# Reviewing a nanobody against ubiquitin-related modifier 1

The target was an arthropod homolog of ubiquitin-related modifier 1, a small protein of the ubiquitin-like family.

Target sequence: MGTPELKIILEFSAGAELLFGNIKRRELALDGNQKWTIANLLKWMHANILTERPELFLQGDTVRPGILVLINDTDWELLGELDYELQPNDNVLFISTLHGG

The binder was a nanobody of 115 residues.

Starting sequence: QVQLVESGGGLVQAGGSLRLSCAASGFSSGPKVMAWYRQAPGKEREWVAAILLPDGDIKYADSVKGRFTISRDNAKNTVYLQMNSLKPEDTAVYYCYVYSYSDYWGQGTQVTVSA

Computed backbone of the complex, before any changes:
């Protein structure tokens, strides 16, 4: 039967959605046989859904300074940032005005 | 109806201080993020400071750390930006931003810092 899935929700706000095909909310089904951290998620997003100007979203292995990241309404800094391990149905919100405003 | 009303902008000499206010009303749920952004002429709007609710975590852009303080009046849904040690580079229109399942922006207040 099918591969286990890790289902998560990405949300983009303040104009960040313009870098992602103007889609504000995106449900993902990630490979459930793999450990997913925010770091791995950002690499996956870069490869799969970041359709425009990746330098406006990413700097090195993380988001650009000034992009706010909330995981289930909690500042990702309190949860380990890049090292946070995604859980089923996590909501990851990126707030950036790089093109929105 | 959601409304964001900024106030407190003006002209100030370098080294001076200003305090911006943003009164937020009309939200059916409490805000998740309250923040200040600014836009200088010919530049992109940039993030300045934020309060990330419900934990109340506070963040600043590197360019304003130690000079600006964001705060919130819990009783009034009002967010403030205390701007100290102002520099000409801080000249911009300052915008209040609130996220509560949608984006909400104020109309902006001008801050001008003369040399």
């Amino acid at each position: 039967m099918g591969t286990p899935e890790l289902k998560i929700i990405l949300e983009f706000s303040a104009g960040a959605e313009l870098l992602f095909g103007n889609i504000k909310r995106r449900e993902l089904a990630l490979d459930g046989n793999q450990k997913w951290t925010i770091a791995n998620l950002l690499k996956w997003m870069h490869a799969n859904i970041l359709t425009e100007r990746p330098e406006l979203f990413l700097q090195g292995d993380t988001v650009r300074p000034g992009i706010l990241v909330l995981i289930n309404d909690t500042d990702w800094e309190l949860l380990g940032e890049l090292d946070y391990e995604l859980q089923p149905n996590d909501n990851v919100l990126f707030i950036s005005t790089l093109h929105g405003g | 109806q959601v409304q964001l009303v900024e106030s407190g902008g003006g002209l100030v000499q370098a080294g001076g201080s200003l305090r911006l206010s943003c009164a937020a009303s009309g939200f059916s749920s409490g805000p998740k993020v309250m923040a200040w952004y600014r836009q200088a002429p010919g530049k992109e709007r940039e993030w300045v400071a934020a309060i990330l609710l419900p934990d109340g975590d506070i963040k600043y852009a590197d360019s304003v750390k130690g000079r600006f303080t964001i705060s919130r009046d819990n009783a009034k849904n009002t967010v403030y930006l205390q701007m100290n040690s102002l520099k000409p580079e801080d000249t911009a229109v300052y915008y209040c931003y609130v996220y509560s399942y949608s984006d909400y922006w104020g109309q902006g207040t001008q801050v001008t810092v003369s040399a």

The site centered on the target's strand residues S13, L68, L70, L93 and I95. Around this largely hydrophobic surface lay acidic D73, D75 and E77 on one side, and A14, E17, K24 and T97 elsewhere along the rim.

All structures and binding effects here were computed, and none was measured in a laboratory. Numbering is sequential along each chain, with no antibody scheme. Each mutant was made from the best design so far and compared with it.

## 1. D103→E

The CDR3 mutation D103→E was inferior by the score. Both side chains hydrogen-bonded to target S13 and the A14 backbone. Glutamate added a salt bridge to target K24 but stopped packing against S13, and framework R45 lost its backbone hydrogen bond to target T97. The extra length may have disturbed the fit.

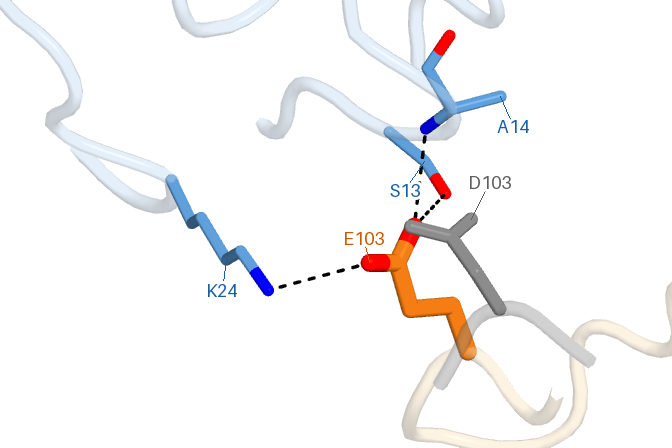
D103→E beside target S13, A14 and K24, with the old side chain gray, the new one orange and target residues blue. Only one of the repeated predictions is pictured each time, with dashes for its possible hydrogen bonds; the description keeps to bonds found in a majority of the models.

## 2. P54→R

P54→R in CDR2 proved superior by the score and became the best design so far. Arginine kept proline's contact with target D73 and added a hydrogen bond to the target's N72 backbone, while binder K59 gained packing against target D75. A flexible polar residue plausibly suited this acidic rim.

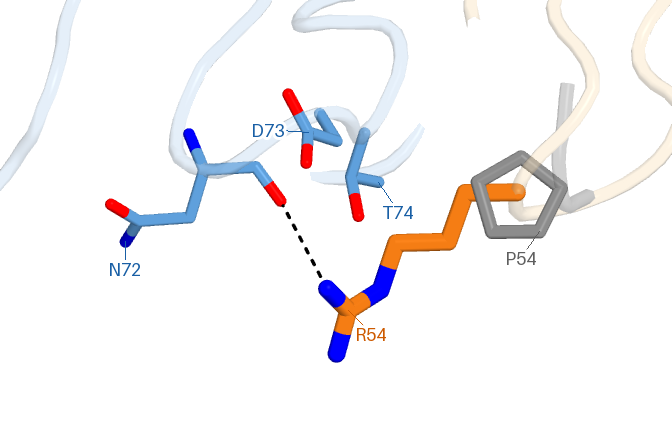
P54→R near target N72, D73 and T74.

## 3. V33→Y

By the score, V33→Y in CDR1 was far inferior. Valine had touched target I95, and tyrosine reached L68 as well. However, framework W47 left target G66 and L68, and R45 lost its bond to T97, suggesting that the ring crowded the interface.

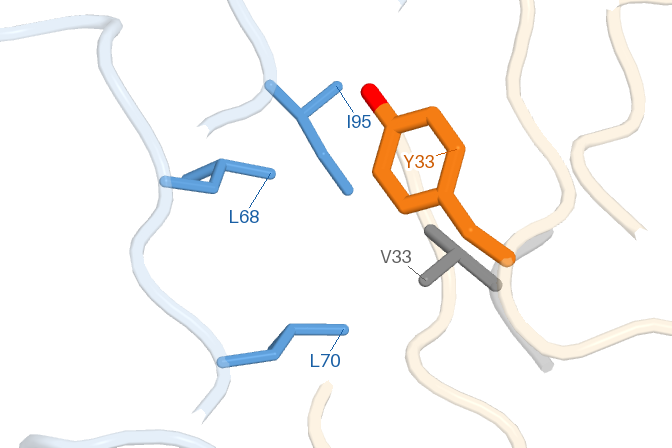
V33→Y with target L68, L70 and I95.

## 4. K32→R

The CDR1 mutant K32→R came out inferior by the score. Arginine retained lysine's salt bridge to target D73 and formed another to E11. In CDR2, meanwhile, D55 lost contact with target L78 and D57 with target D75, which may have outweighed the new ion pair.

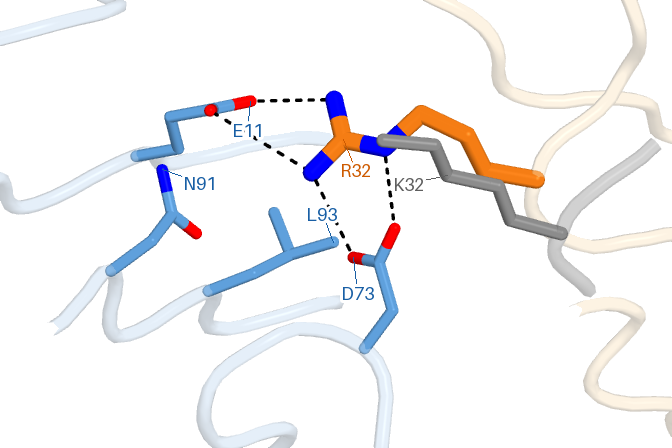
K32→R among target E11, D73, N91 and L93.

## 5. D103→E

Tested with R54 in place, D103→E was again inferior by the score. Glutamate gained a bridge to target K24 and a hydrogen bond to S13, but gave up packing on S13. Binder R45 and W47 lost their contacts with target T97, G66 and L68, so the cost seemed to extend into the framework.

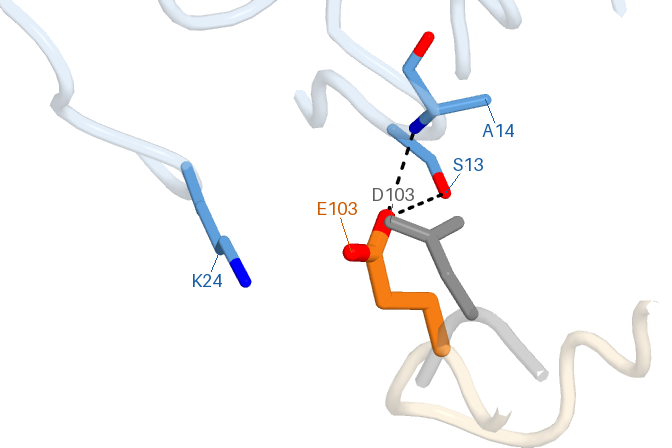
D103→E next to target S13, A14 and K24.

## 6. D57→T

D57→T in CDR2 left the score essentially unchanged and was not kept. Threonine removed a negative charge near target D75 and E77 and still touched D75, but no longer reached L78. Reduced repulsion and lost packing may have canceled out.

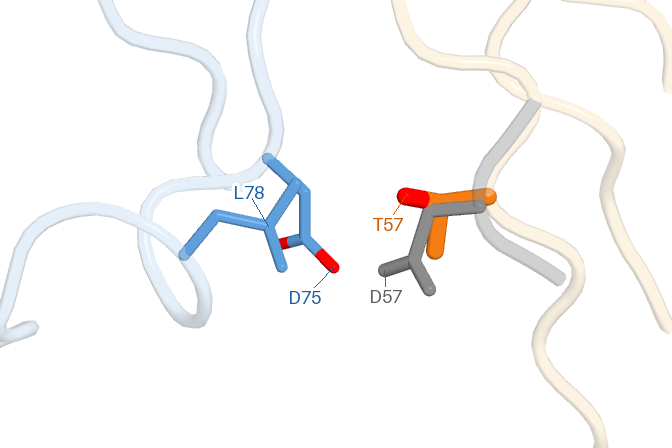
D57→T alongside target D75 and L78.

## 7. L52→K

The score rated L52→K in CDR2 inferior. Like leucine, lysine lay against target L70 and D75, and it added a salt bridge to D75. Binder K59, however, lost its bridge to target E77 and its packing on L68 and D75. The two lysines may have competed for one acidic patch.

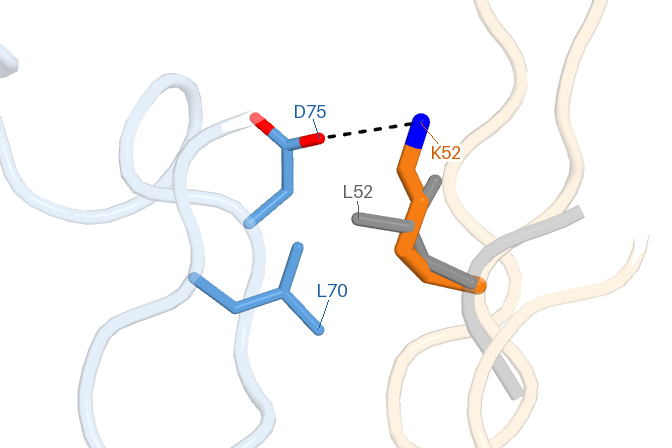
L52→K facing target L70 and D75.

## 8. Y99→Q

Y99→Q in CDR3 was far inferior by the score. Tyrosine had rested on target S13 and L93, whereas glutamine offered only a hydrogen bond to S13. Binder W105 also lost contact with target T97. One polar bond apparently could not replace the ring's broad surface.

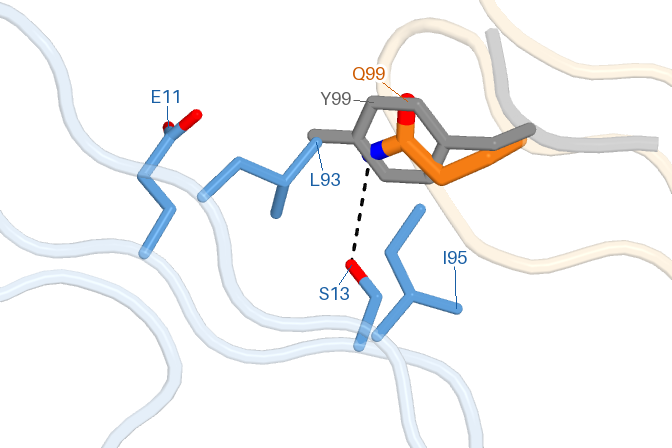
Y99→Q with target E11, S13, L93 and I95.

## 9. L52→I

With L52→I, the design was superior by the score, and this mutant became the best design so far. Isoleucine touched the same target residues, L70 and D75, and binder A50 now met target L68. Branching closer to the backbone may have let CDR2 settle more snugly without adding charge.

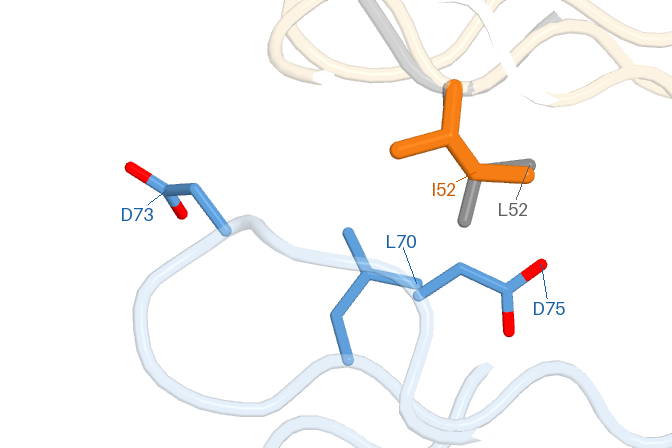
L52→I beside target L70, D73 and D75.

## 10. V33→Y

On the design carrying I52 and R54, V33→Y was far inferior by the score. Tyrosine exchanged valine's contact with target L70 for L68, keeping I95, and the nanobody shifted position. Framework Y37 and R45 let go of target T97, and W47 of G66. Again the ring appeared too large.

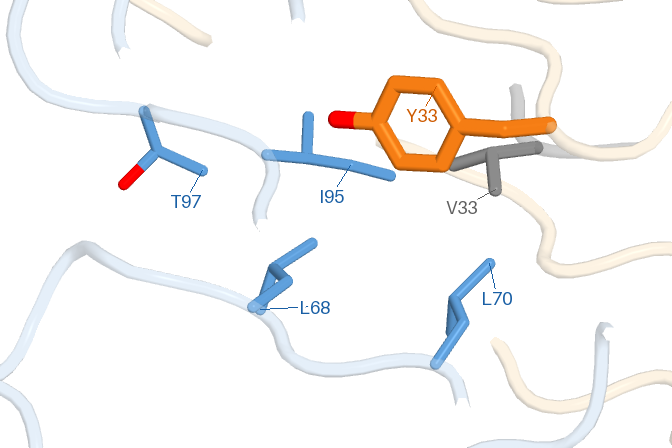
V33→Y near target L68, L70, I95 and T97.

## 11. D103→E

D103→E remained inferior by the score on this background. Here aspartate already bridged to target K24. Glutamate kept the hydrogen bonds to target S13 and A14 but lost that bridge and the S13 packing. Lost S13 packing was common to all three glutamate mutants, pointing to a poorer fit.

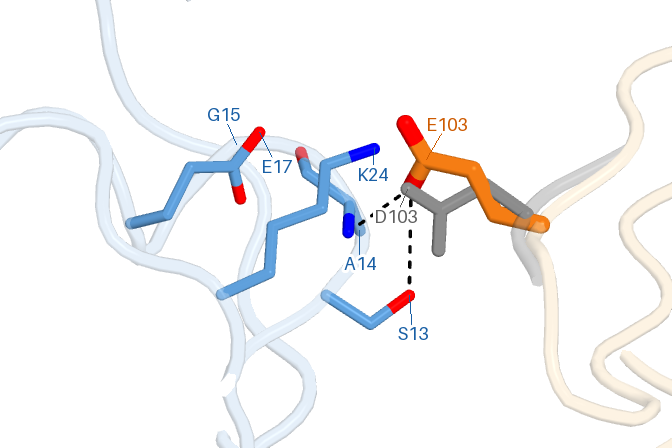
D103→E among target S13, A14, G15, E17 and K24.

## 12. Y99→R

Y99→R yielded a mutant that was inferior by the score. Arginine still covered target S13 and L93, hydrogen-bonded to S13 and formed a salt bridge with E11. It missed target I95, though, and binder Y97 lost its own bond to S13. The long side chain seemed only a partial substitute for the ring.

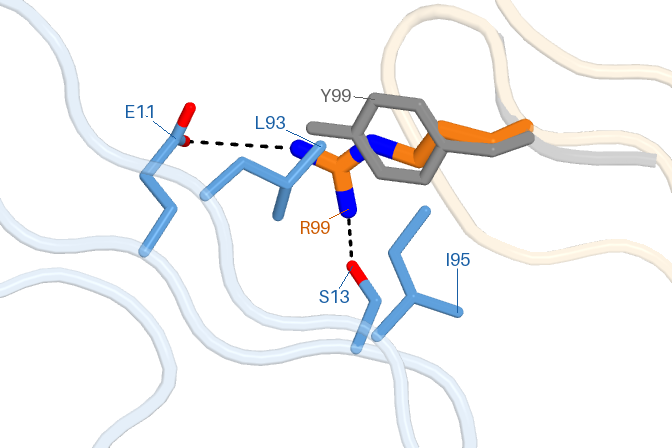
Y99→R facing target E11, S13, L93 and I95.

## 13. D55→P

The score barely distinguished D55→P in CDR2 from the best design so far, which stayed in place. Proline retained contact with target L78 but lost aspartate's packing on T74 and hydrogen bond to the D75 backbone. Those rim contacts apparently mattered little, or loop stiffening offset their loss.

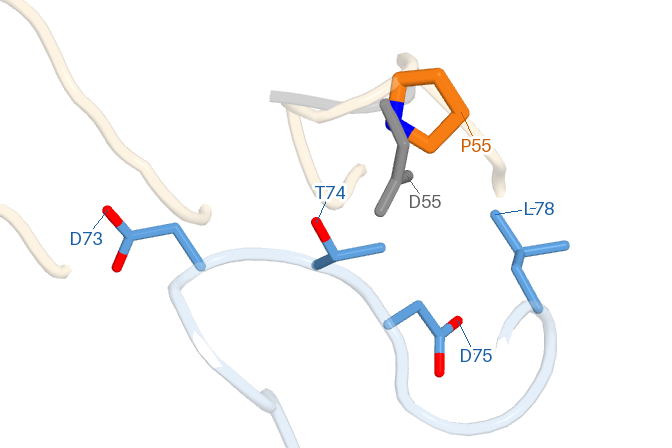
D55→P beside target D73, T74, D75 and L78.

## 14. L53→V

L53→V in CDR2 was level by the score and was set aside. Neither side chain made lasting contact with the target, consistent with a position that contributed little directly.

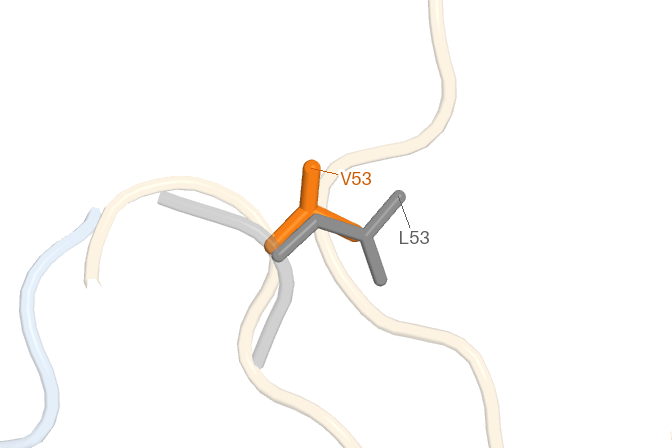
L53→V, with no target residue near enough to be drawn.

## 15. S102→D

The CDR3 mutation S102→D made no real difference to the score and was not adopted. Serine had no stable target contact, while aspartate formed a salt bridge with target K24. Since binder D103 already paired with that lysine, a second acid may have added little.

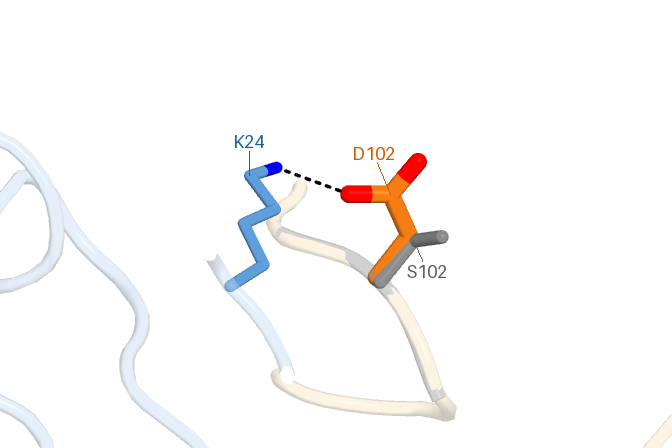
S102→D near target K24.

## 16. D103→Y

D103→Y was far inferior by the score. Tyrosine lay across target S13, A14 and E17 and hydrogen-bonded to E17 and the G15 backbone. It sacrificed aspartate's bonds to S13 and A14 and the bridge to K24, so the new contacts appeared a poor trade for that compact polar network.

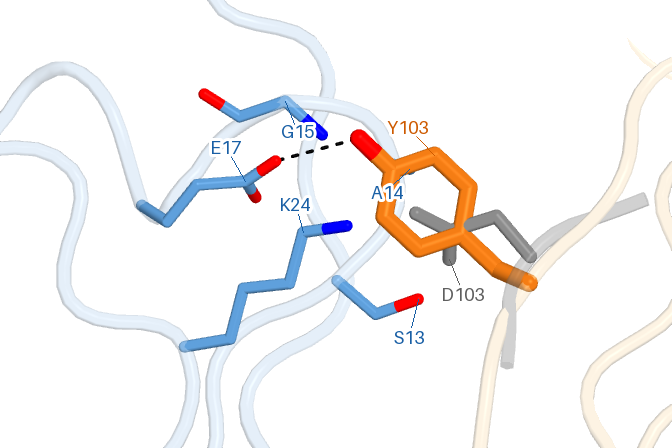
D103→Y with target S13, A14, G15, E17 and K24.

## 17. R54→N

By the score, R54→N was on a par with the best design so far, so arginine stayed. Asparagine kept the contact with target D73 and added a hydrogen bond to T74. This suggested that the earlier gain over proline had not required a positive charge.

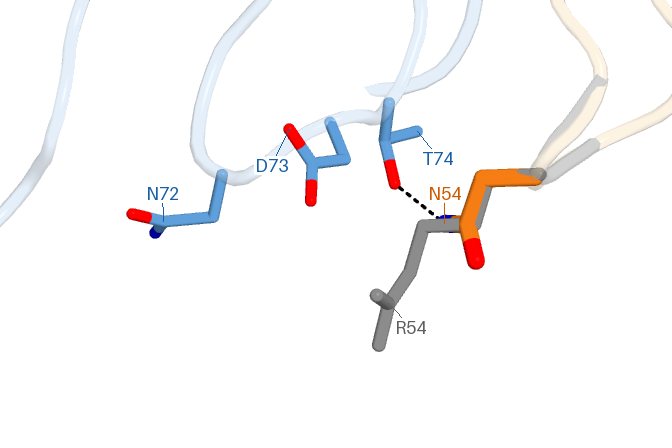
R54→N alongside target N72, D73 and T74.

## 18. D103→N

The score placed D103→N as far inferior. Asparagine preserved the hydrogen bonds to target S13 and A14 and the S13 packing. Removing the charge ended both the repulsion from target E17 and the bridge to K24. With shape nearly unchanged, the charge itself seemed valuable.

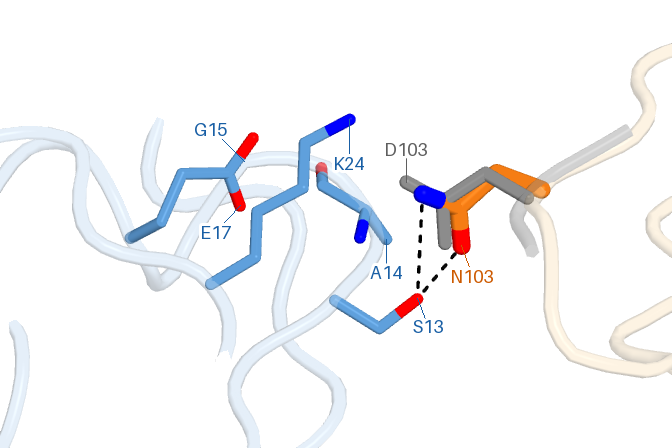
D103→N next to target S13, A14, G15, E17 and K24.

## 19. Y99→I

Y99→I turned out far inferior by the score. Isoleucine touched target L93 and I95 but not S13. Binder V33 also lost target I95, A50 lost L68, and R45 lost its bond to T97. Hydrophobicity alone seemed insufficient without tyrosine's reach.

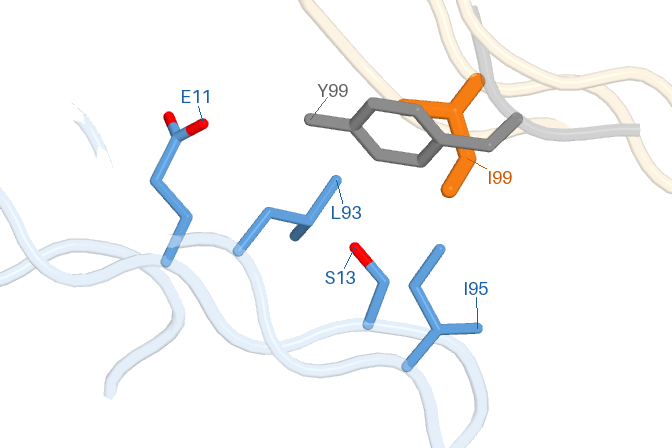
Y99→I among target E11, S13, L93 and I95.

## The final design and what the target favors

The best design overall carried L52→I + P54→R. It was far superior to the start by the score, and its interface was predicted with confidence.

Final sequence: QVQLVESGGGLVQAGGSLRLSCAASGFSSGPKVMAWYRQAPGKEREWVAAIILRDGDIKYADSVKGRFTISRDNAKNTVYLQMNSLKPEDTAVYYCYVYSYSDYWGQGTQVTVSA

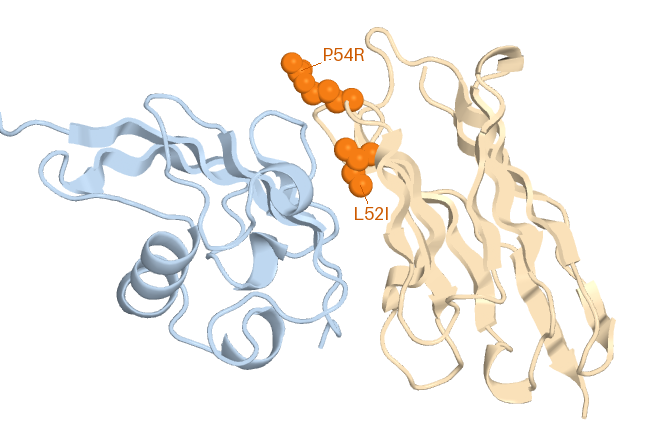
The final complex, with the target pale blue, the binder pale orange and side chains that differ from the start as orange spheres.

The predictions favored close hydrophobic packing over the target's strands: small valine at binder position 33 against L70 and I95, isoleucine at 52 against L70, and tyrosine at 99 spanning S13, L93 and I95. At binder position 103 they favored aspartate, apparently for both its short length and its charge, near target S13, A14 and K24.

On the acidic rim, binder K32 paired with target D73 and was preferred to arginine, while arginine or asparagine served at 54. Binder K59, Y97 and the framework residues Y37, R45, W47 and W105 also carried the modelled interface, though they were never mutated. Binder positions 53, 55, 57 and 102 each tolerated the one substitution tried.

The changes to avoid, by these predictions, were a bulky ring at 33, lysine at 52, and replacement of Y99 or D103. Extra salt bridges did not raise predicted binding, and often came with lost packing elsewhere.